# Tuning a nanobody against a winged helix-turn-helix regulator

The target is a winged helix-turn-helix transcriptional regulator from Alphaproteobacteria.

Target sequence: MTALYDEALAPIGVTVAQFSLLRHVQRMAPVSLSDLATSMGLDRSTVGRNTKLLERTKLLATIPGEDLRESTVVLTKRGARALAEGAPLWEQAQARIGAVLGEDGKRSLKRLMTAV

Starting nanobody, numbered sequentially along the chain: QVQLVESGGGLVQAGGSLRLSCAVSGRTSSILYGGWFRQAPGKEREFVATINLRLGSTLYADSVKGRFTISRDTAKNMVFLQMNSLKIEDTALYYCAVGGFFVPDDDGTVVGFDYWGQGTQVTVSS

Modelled complex:
């Protein structure tokens, strides 16, 4: 399942897990790692590692929050571009999988993809 | 189409307060962020504040932190800016903006706001 999405997203150079993280940041920024992990249903260490990977490739950035004792995650210009370019590719993959799996299978897949 | 109308600007003495309002109408389904920007004469437009319209989390420019508060009323599609302890350097044309992204840059600029109001003038006198 994830291989089909990863192939669809290859032109923008991200995995489906990375794209999912970018989408969560788009919708939640400015956001702490703890809140991001809670929203994604992932442990904080997994989100932390994936955030560092996307910071290395300049798709995300961390900035000081309102409280200087916490950091918050935001998009970069490159990250926003990746989301804009990736959205139609992701939708095309969803449509292809929906045509094969039907509505019930598509709903089940969305639950699994959100969990990653 | 998304339309924004600002109101609440005016002349105020230094140390005073104003509250700006922004009514957002039209097709808002892709709008996630509200924000306020300002432009003084002869200067570049600068970021003032943003709010995540669903979650209510906020971010402020350093120059206004502690003095300005951005808020929203999601039922009425309104965004507000409460400005307290106003200074002469706060004099500017204030713009409401909304968009689907919040993207701060290293130089303090913010992009991702696709729809803009015409602005409301705030003038702070000594």
């Amino acid at each position: 399942m994830t291989a089909l999405y990863d192939e669809a997203l290859a032109p923008i150079g991200v995995t489906v897990a990375q794209f999912s993280l970018l989408r969560h940041v788009q919708r939640m920024a400015p956001v702490s790692l703890s809140d991001l992990a809670t929203s994604m249903g992932l442990d904080r260490s997994t989100v932390g590692r994936n955030t560092k990977l996307l910071e290395r490739t300049k798709l995300l950035a961390t900035i000081p929050g309102e409280d200087l004792r916490e950091s918050t995650v935001v998009l970069t210009k490159r990250g926003a571009r990746a989301l804009a370019e990736g959205a139609p590719l992701w939708e095309q993959a969803q449509a292809r999988i929906g045509a094969v799996l039907g509505e019930d299978g598509k709903r089940s897949l969305k639950r699994l993809m959100t969990a990653v | 189409q998304v339309q924004l109308v600002e109101s609440g600007g005016g002349l105020v003495q230094a140390g005073g307060s104003l509250r700006l309002s922004c009514a957002v109408s039209g097709r808002t389904s892709s709008i996630l962020y509200g924000g306020w920007f300002r432009q003084a004469p002869g200067k570049e437009r600068e970021f003032v504040a943003t709010i995540n319209l669903r979650l209510g989390s906020t971010l402020y420019a350093d120059s206004v932190k502690g003095r300005f508060t951005i808020s929203r009323d999601t039922a009425k599609n309104m965004v507000f800016l409460q400005m307290n302890s106003l200074k002469i350097e706060d004099t500017a044309l204030y713009y409401c903006a909304v968009g689907g992204f919040f993207v701060p840059d290293d130089d303090g600029t913010v992009v991702g706001f696709d729809y803009w109001g015409q602005g409301t003038q705030v003038t702070v006198s000594s």

All structures and binding effects described here are computed rather than measured.

## 1. Y33H, T58W and F101R

Q: Binder Y33 hydrogen-bonds to the backbone of target Q26 and A29 and rests against A29. Binder T58 grazes the target, while F101 packs against target Q26, L75, A80 and L83. What do Y33H, T58W and F101R do?

A: Together they are predicted to impair binding. H33 keeps the hydrogen bonds but loses the packing, W58 stays peripheral, and R101 retains only target Q26, which loses its bond to binder G100. Reduced packing may explain the drop.

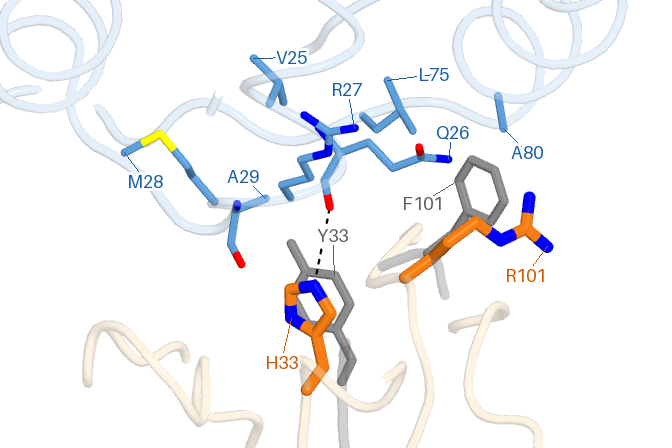
Y33H and F101R near target Q26, A29 and L75, with old side chains gray, new ones orange and target residues blue. Dashes in these pictures mark polar contacts in a single prediction; the description keeps to bonds found in a majority of the models.

## 2. L55I, L59N and F101Y

Q: Binder L55 leans on target M28, L59 on target I63, and F101 on the patch around target L75. How do L55I, L59N and F101Y fare?

A: This candidate scores far below the starting design. No reliable binding pose emerges, so contacts cannot explain why.

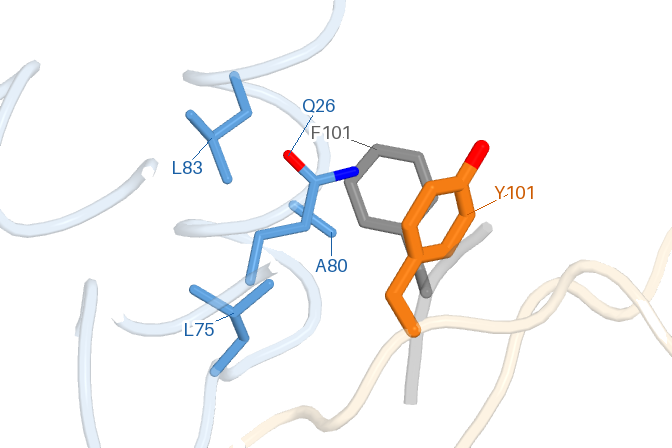
F101Y overlaid on the earlier design's pose, with target Q26, L75, A80 and L83.

## 3. L55K and S57P

Q: In the binder's CDR2 loop, L55 contacts target M28, and S57 skims target M28, A29 and P30. What happens with L55K and S57P?

A: The pair is expected to reduce affinity. K55 still meets target M28 and P57 settles against target P30, so the contacts show no obvious loss. Proline may constrain the loop unfavorably.

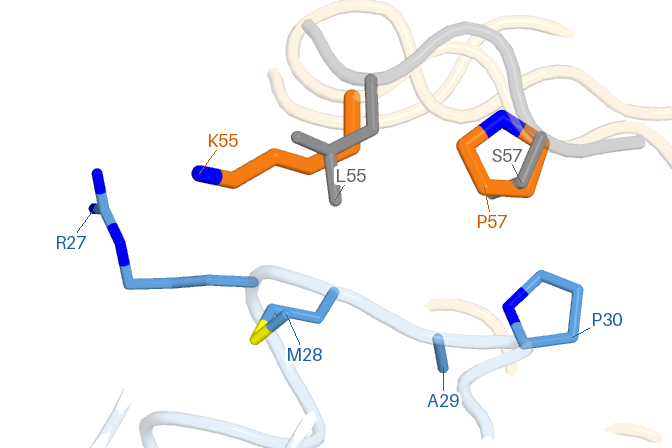
L55K and S57P beside target M28, A29 and P30.

## 4. Y33W and F101Y

Q: Binder Y33 bonds to the target backbone at Q26 and A29, and binder F101 lies against a largely nonpolar patch. What follows from Y33W and F101Y, which keep both aromatic?

A: They are predicted to be very harmful, and the binder cannot be placed with confidence. The larger side chains may crowd the site, though neither swap is tested alone.

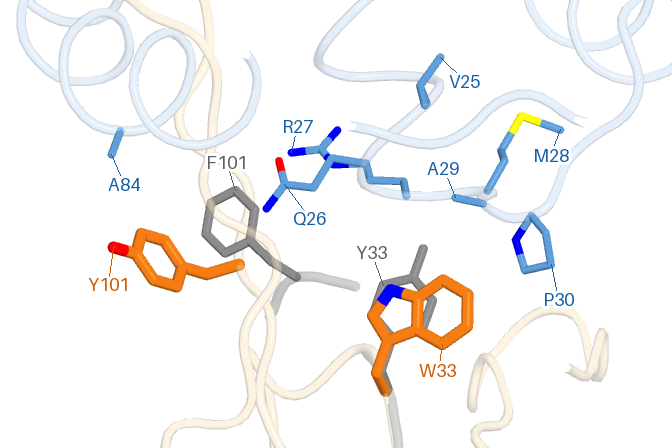
Y33W and F101Y overlaid on the earlier design's pose, with target V25 through P30.

## 5. L32F, S57F and F101L

Q: Binder L32 touches target R27, S57 brushes target P30, and F101 covers target Q26, L75, A80 and L83. What about L32F, S57F and F101L?

A: The set is predicted to be harmless but no better, so the starting design stays. F32 keeps target R27, and F57 reaches target P30, V31 and D35. L101 holds only target Q26, whose bond to binder G100 disappears. Gains and losses may cancel.

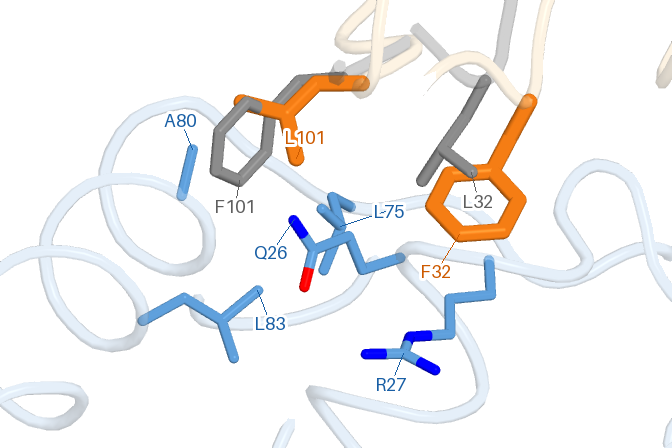
L32F and F101L with target Q26, R27, L75, A80 and L83.

## 6. V103T

Q: V103, in the binder's CDR3, nestles against target L75, T76 and K77. What does V103T, trading a methyl for a hydroxyl, do?

A: It scores below the starting design. T103 keeps that packing and adds hydrogen bonds to the backbone of target L75 and T76, but binder G100 loses its bond to target Q26, and F101 loses target L83. The new bonds may not repay the cost of stripping water from the hydroxyl.

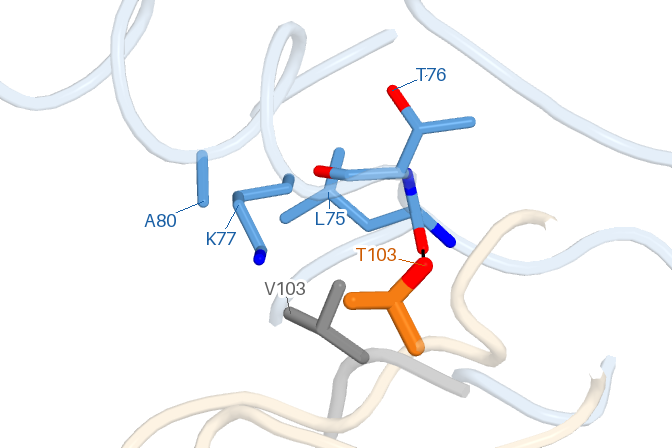
V103T beside target L75, T76, K77 and A80.

## 7. L55R and G100Y

Q: Binder L55 rests on target M28, and the backbone of binder G100 bonds to target Q26. What comes of L55R and G100Y?

A: They are predicted to improve binding, and both carry forward in the best design so far. R55 packs against target M28 and V31, hydrogen-bonds to the target backbone at M28 and P30, and forms a salt bridge with target D35. Y100 keeps the backbone bond. Binder S57 and L59 gain target P30, while F101 and F102 shed some packing. Arginine's reach and charged tip plausibly help, although the swaps are not separated.

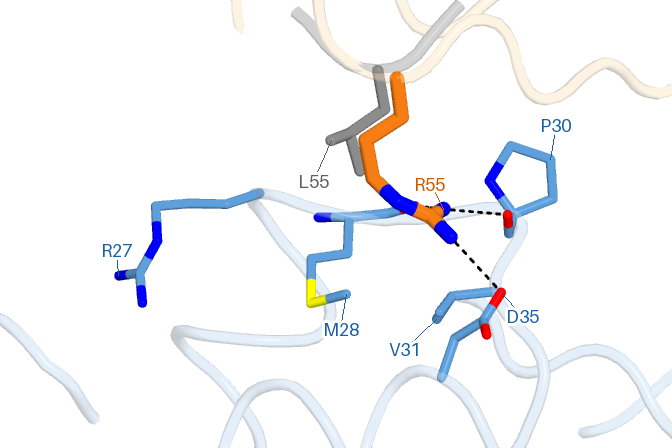
L55R with target M28, P30, V31 and D35.

## 8. F101Q

Q: Binder F101 now touches target Q26 and L75. How does F101Q compare?

A: This swap is expected to enhance affinity and is kept. Q101 hydrogen-bonds to target Q26 as Y100 loses that bond. Binder F102 regains target V74, and V103 adds target A80. A flexible amide seems to suit the target's glutamine and may let neighboring residues settle.

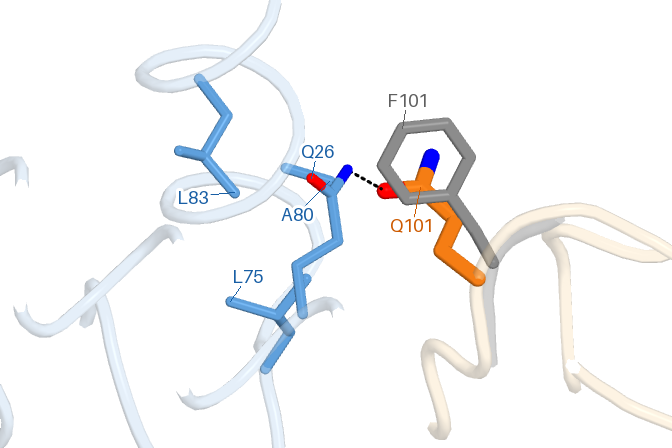
F101Q near target Q26, L75, A80 and L83.

## 9. Y33R, R55M and P104E

Q: Binder Y33 and R55 bond to the target backbone, R55 also pairs with target D35, and P104 sits on target V74. What do Y33R, R55M and P104E bring?

A: The candidate falls far below the best design so far in the predictions, with no trustworthy pose. Methionine cannot form arginine's salt bridge, but any of the swaps could be responsible.

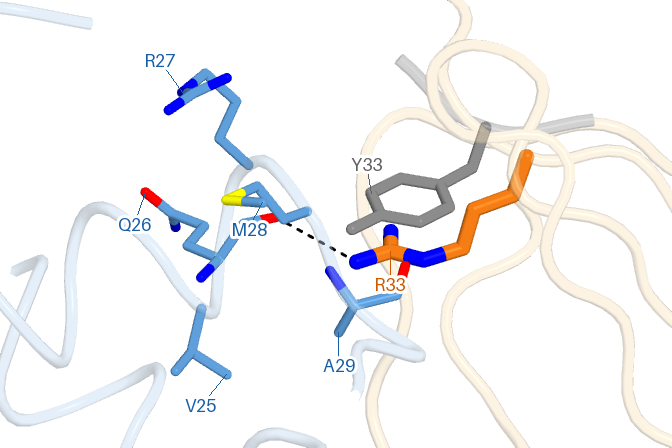
Y33R beside target V25 through A29.

## 10. L59I and Q101T

Q: Binder L59 contacts target P30 and I63, and Q101 bonds to target Q26. What is the effect of L59I and Q101T?

A: The combination is predicted to be harmful. Both new residues keep those contacts, but binder V103 loses target A80. Side chains that branch close to the backbone may fit these positions less well.

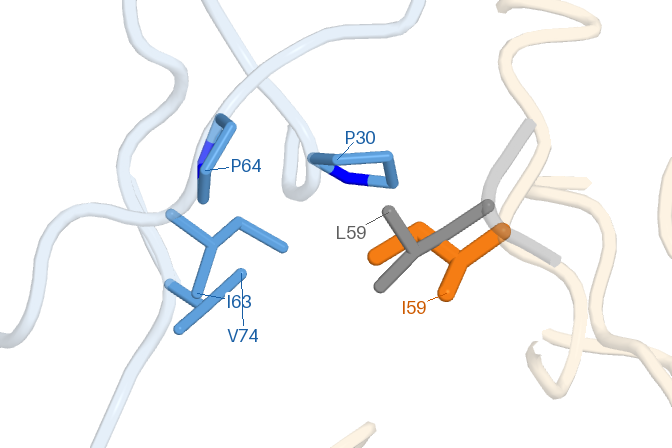
L59I with target P30, I63, P64 and V74.

## 11. V103T

Q: Binder V103 now meets target A80 as well as L75, T76 and K77. How does V103T behave in this setting?

A: It is expected to reduce affinity sharply. T103 retains only target T76, without its earlier hydrogen bonds. Both tests suggest that this position prefers a nonpolar side chain.

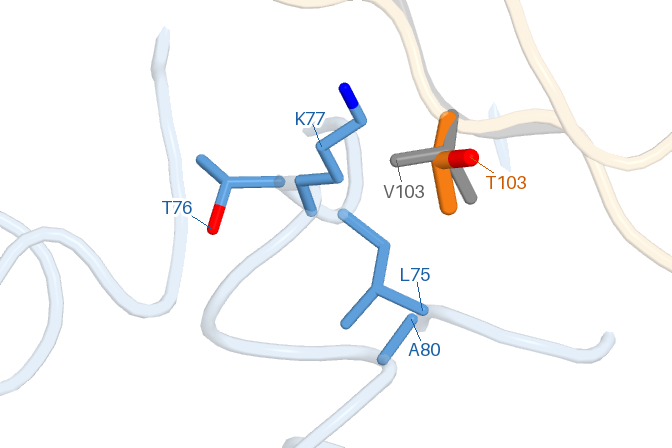
V103T near target L75, T76, K77 and A80.

## 12. Y33D and F102D

Q: Binder Y33 engages target Q26 and A29, while F102 lies on target V74. What if Y33D and F102D make both acidic?

A: The swaps are predicted to impair binding severely, leaving no dependable pose. Short, charged aspartates are probably poor substitutes for rings that cover nonpolar surface.

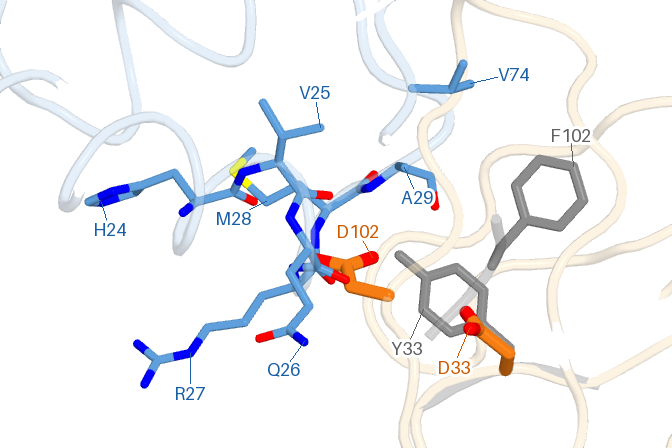
Y33D and F102D overlaid on the earlier design's pose, with target Q26, A29 and V74.

## 13. N52S

Q: Binder N52 hydrogen-bonds to the backbone of target R27 and A29. What does N52S change?

A: On its own, it scores far below the best design so far, and the pose becomes uncertain. Serine can hydrogen-bond too, but it likely lacks the reach and geometry of asparagine's amide.

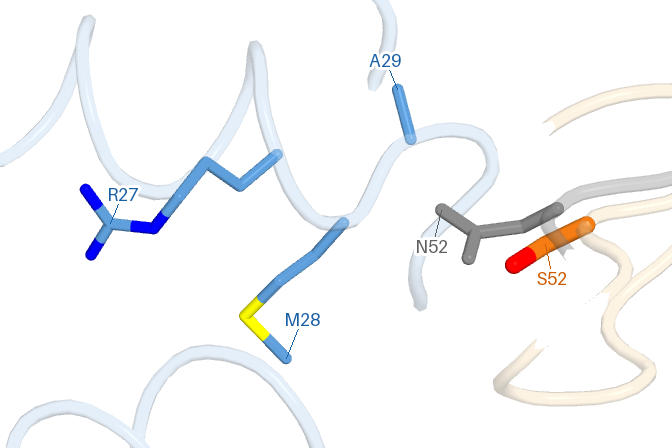
N52S beside target R27, M28 and A29.

## 14. R55L and P104D

Q: Binder R55 engages target M28, P30, V31 and D35, and P104 touches target V74. Where do R55L and P104D lead?

A: They are predicted to be very harmful. L55 keeps only its packing with target M28, and D104 leaves target V74 to graze target K77. Binder F102 shifts toward target L75 through K77, while Q101 loses its hydrogen bond. Both the missing arginine and the rearranged CDR3 may contribute.

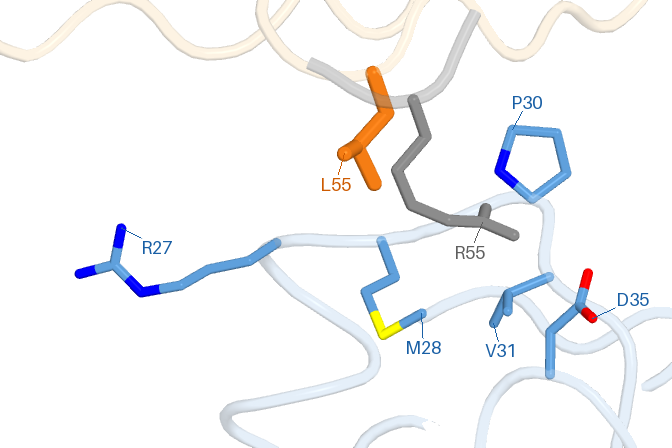
R55L with target M28, P30, V31 and D35.

## 15. Y100P, P104V and T109N

Q: Binder P104 rests on target V74, while Y100 and T109 merely brush target Q26 and K77, respectively. How do Y100P, P104V and T109N fare?

A: They are predicted to be helpful, and all are kept. V104 still contacts target V74 and adds backbone-to-backbone hydrogen bonds with target L75 and K77. P100 stays marginal, and N109 makes no lasting contact. Binder F102 gains target A29 and P30, though V103 loses target A80 and D105 its salt bridge to target K77. Valine has the backbone NH that proline lacks, a plausible source of the gain that is not tested alone.

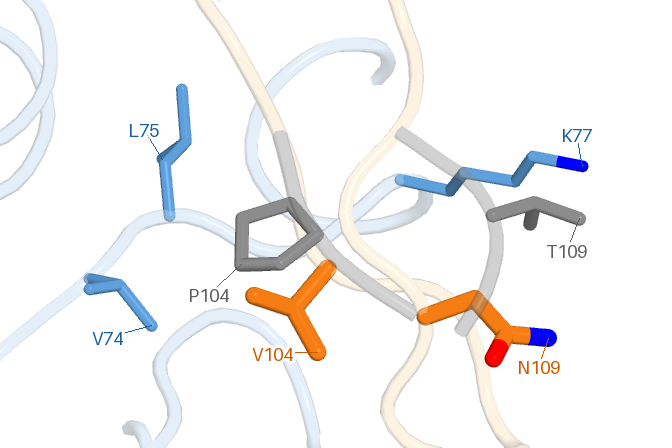
P104V and T109N with target V74, L75 and K77.

## What this target wants

Candidate 15 is the overall best. It carries L55R, G100P, F101Q, P104V and T109N, and scores far above the start with a confidently predicted interface.

Final sequence: QVQLVESGGGLVQAGGSLRLSCAVSGRTSSILYGGWFRQAPGKEREFVATINLRRGSTLYADSVKGRFTISRDTAKNMVFLQMNSLKIEDTALYYCAVGPQFVVDDDGNVVGFDYWGQGTQVTVSS

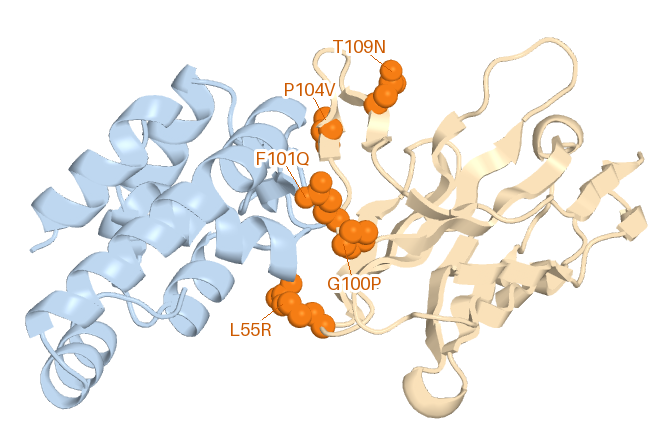
The final complex, with the target pale blue, the binder pale orange and side chains that differ from the start as orange spheres.

The predictions favor a binder that hydrogen-bonds to the target backbone from Q26 to P30, using tyrosine at 33, asparagine at 52 and arginine at 55, which also reaches target D35. Leucine at 59 covers target P30 and I63. In CDR3, they favor glutamine at 101 facing target Q26, then nonpolar residues at 102 to 104 along target V74 to K77, with the backbone at 104 free to hydrogen-bond.

The clearest changes to avoid are serine at 52 and threonine at 103, each predicted to be harmful alone. Replacing binder Y33 or R55, or putting acidic residues at 102 or 104, also looks unfavorable, although that evidence comes only from combined swaps.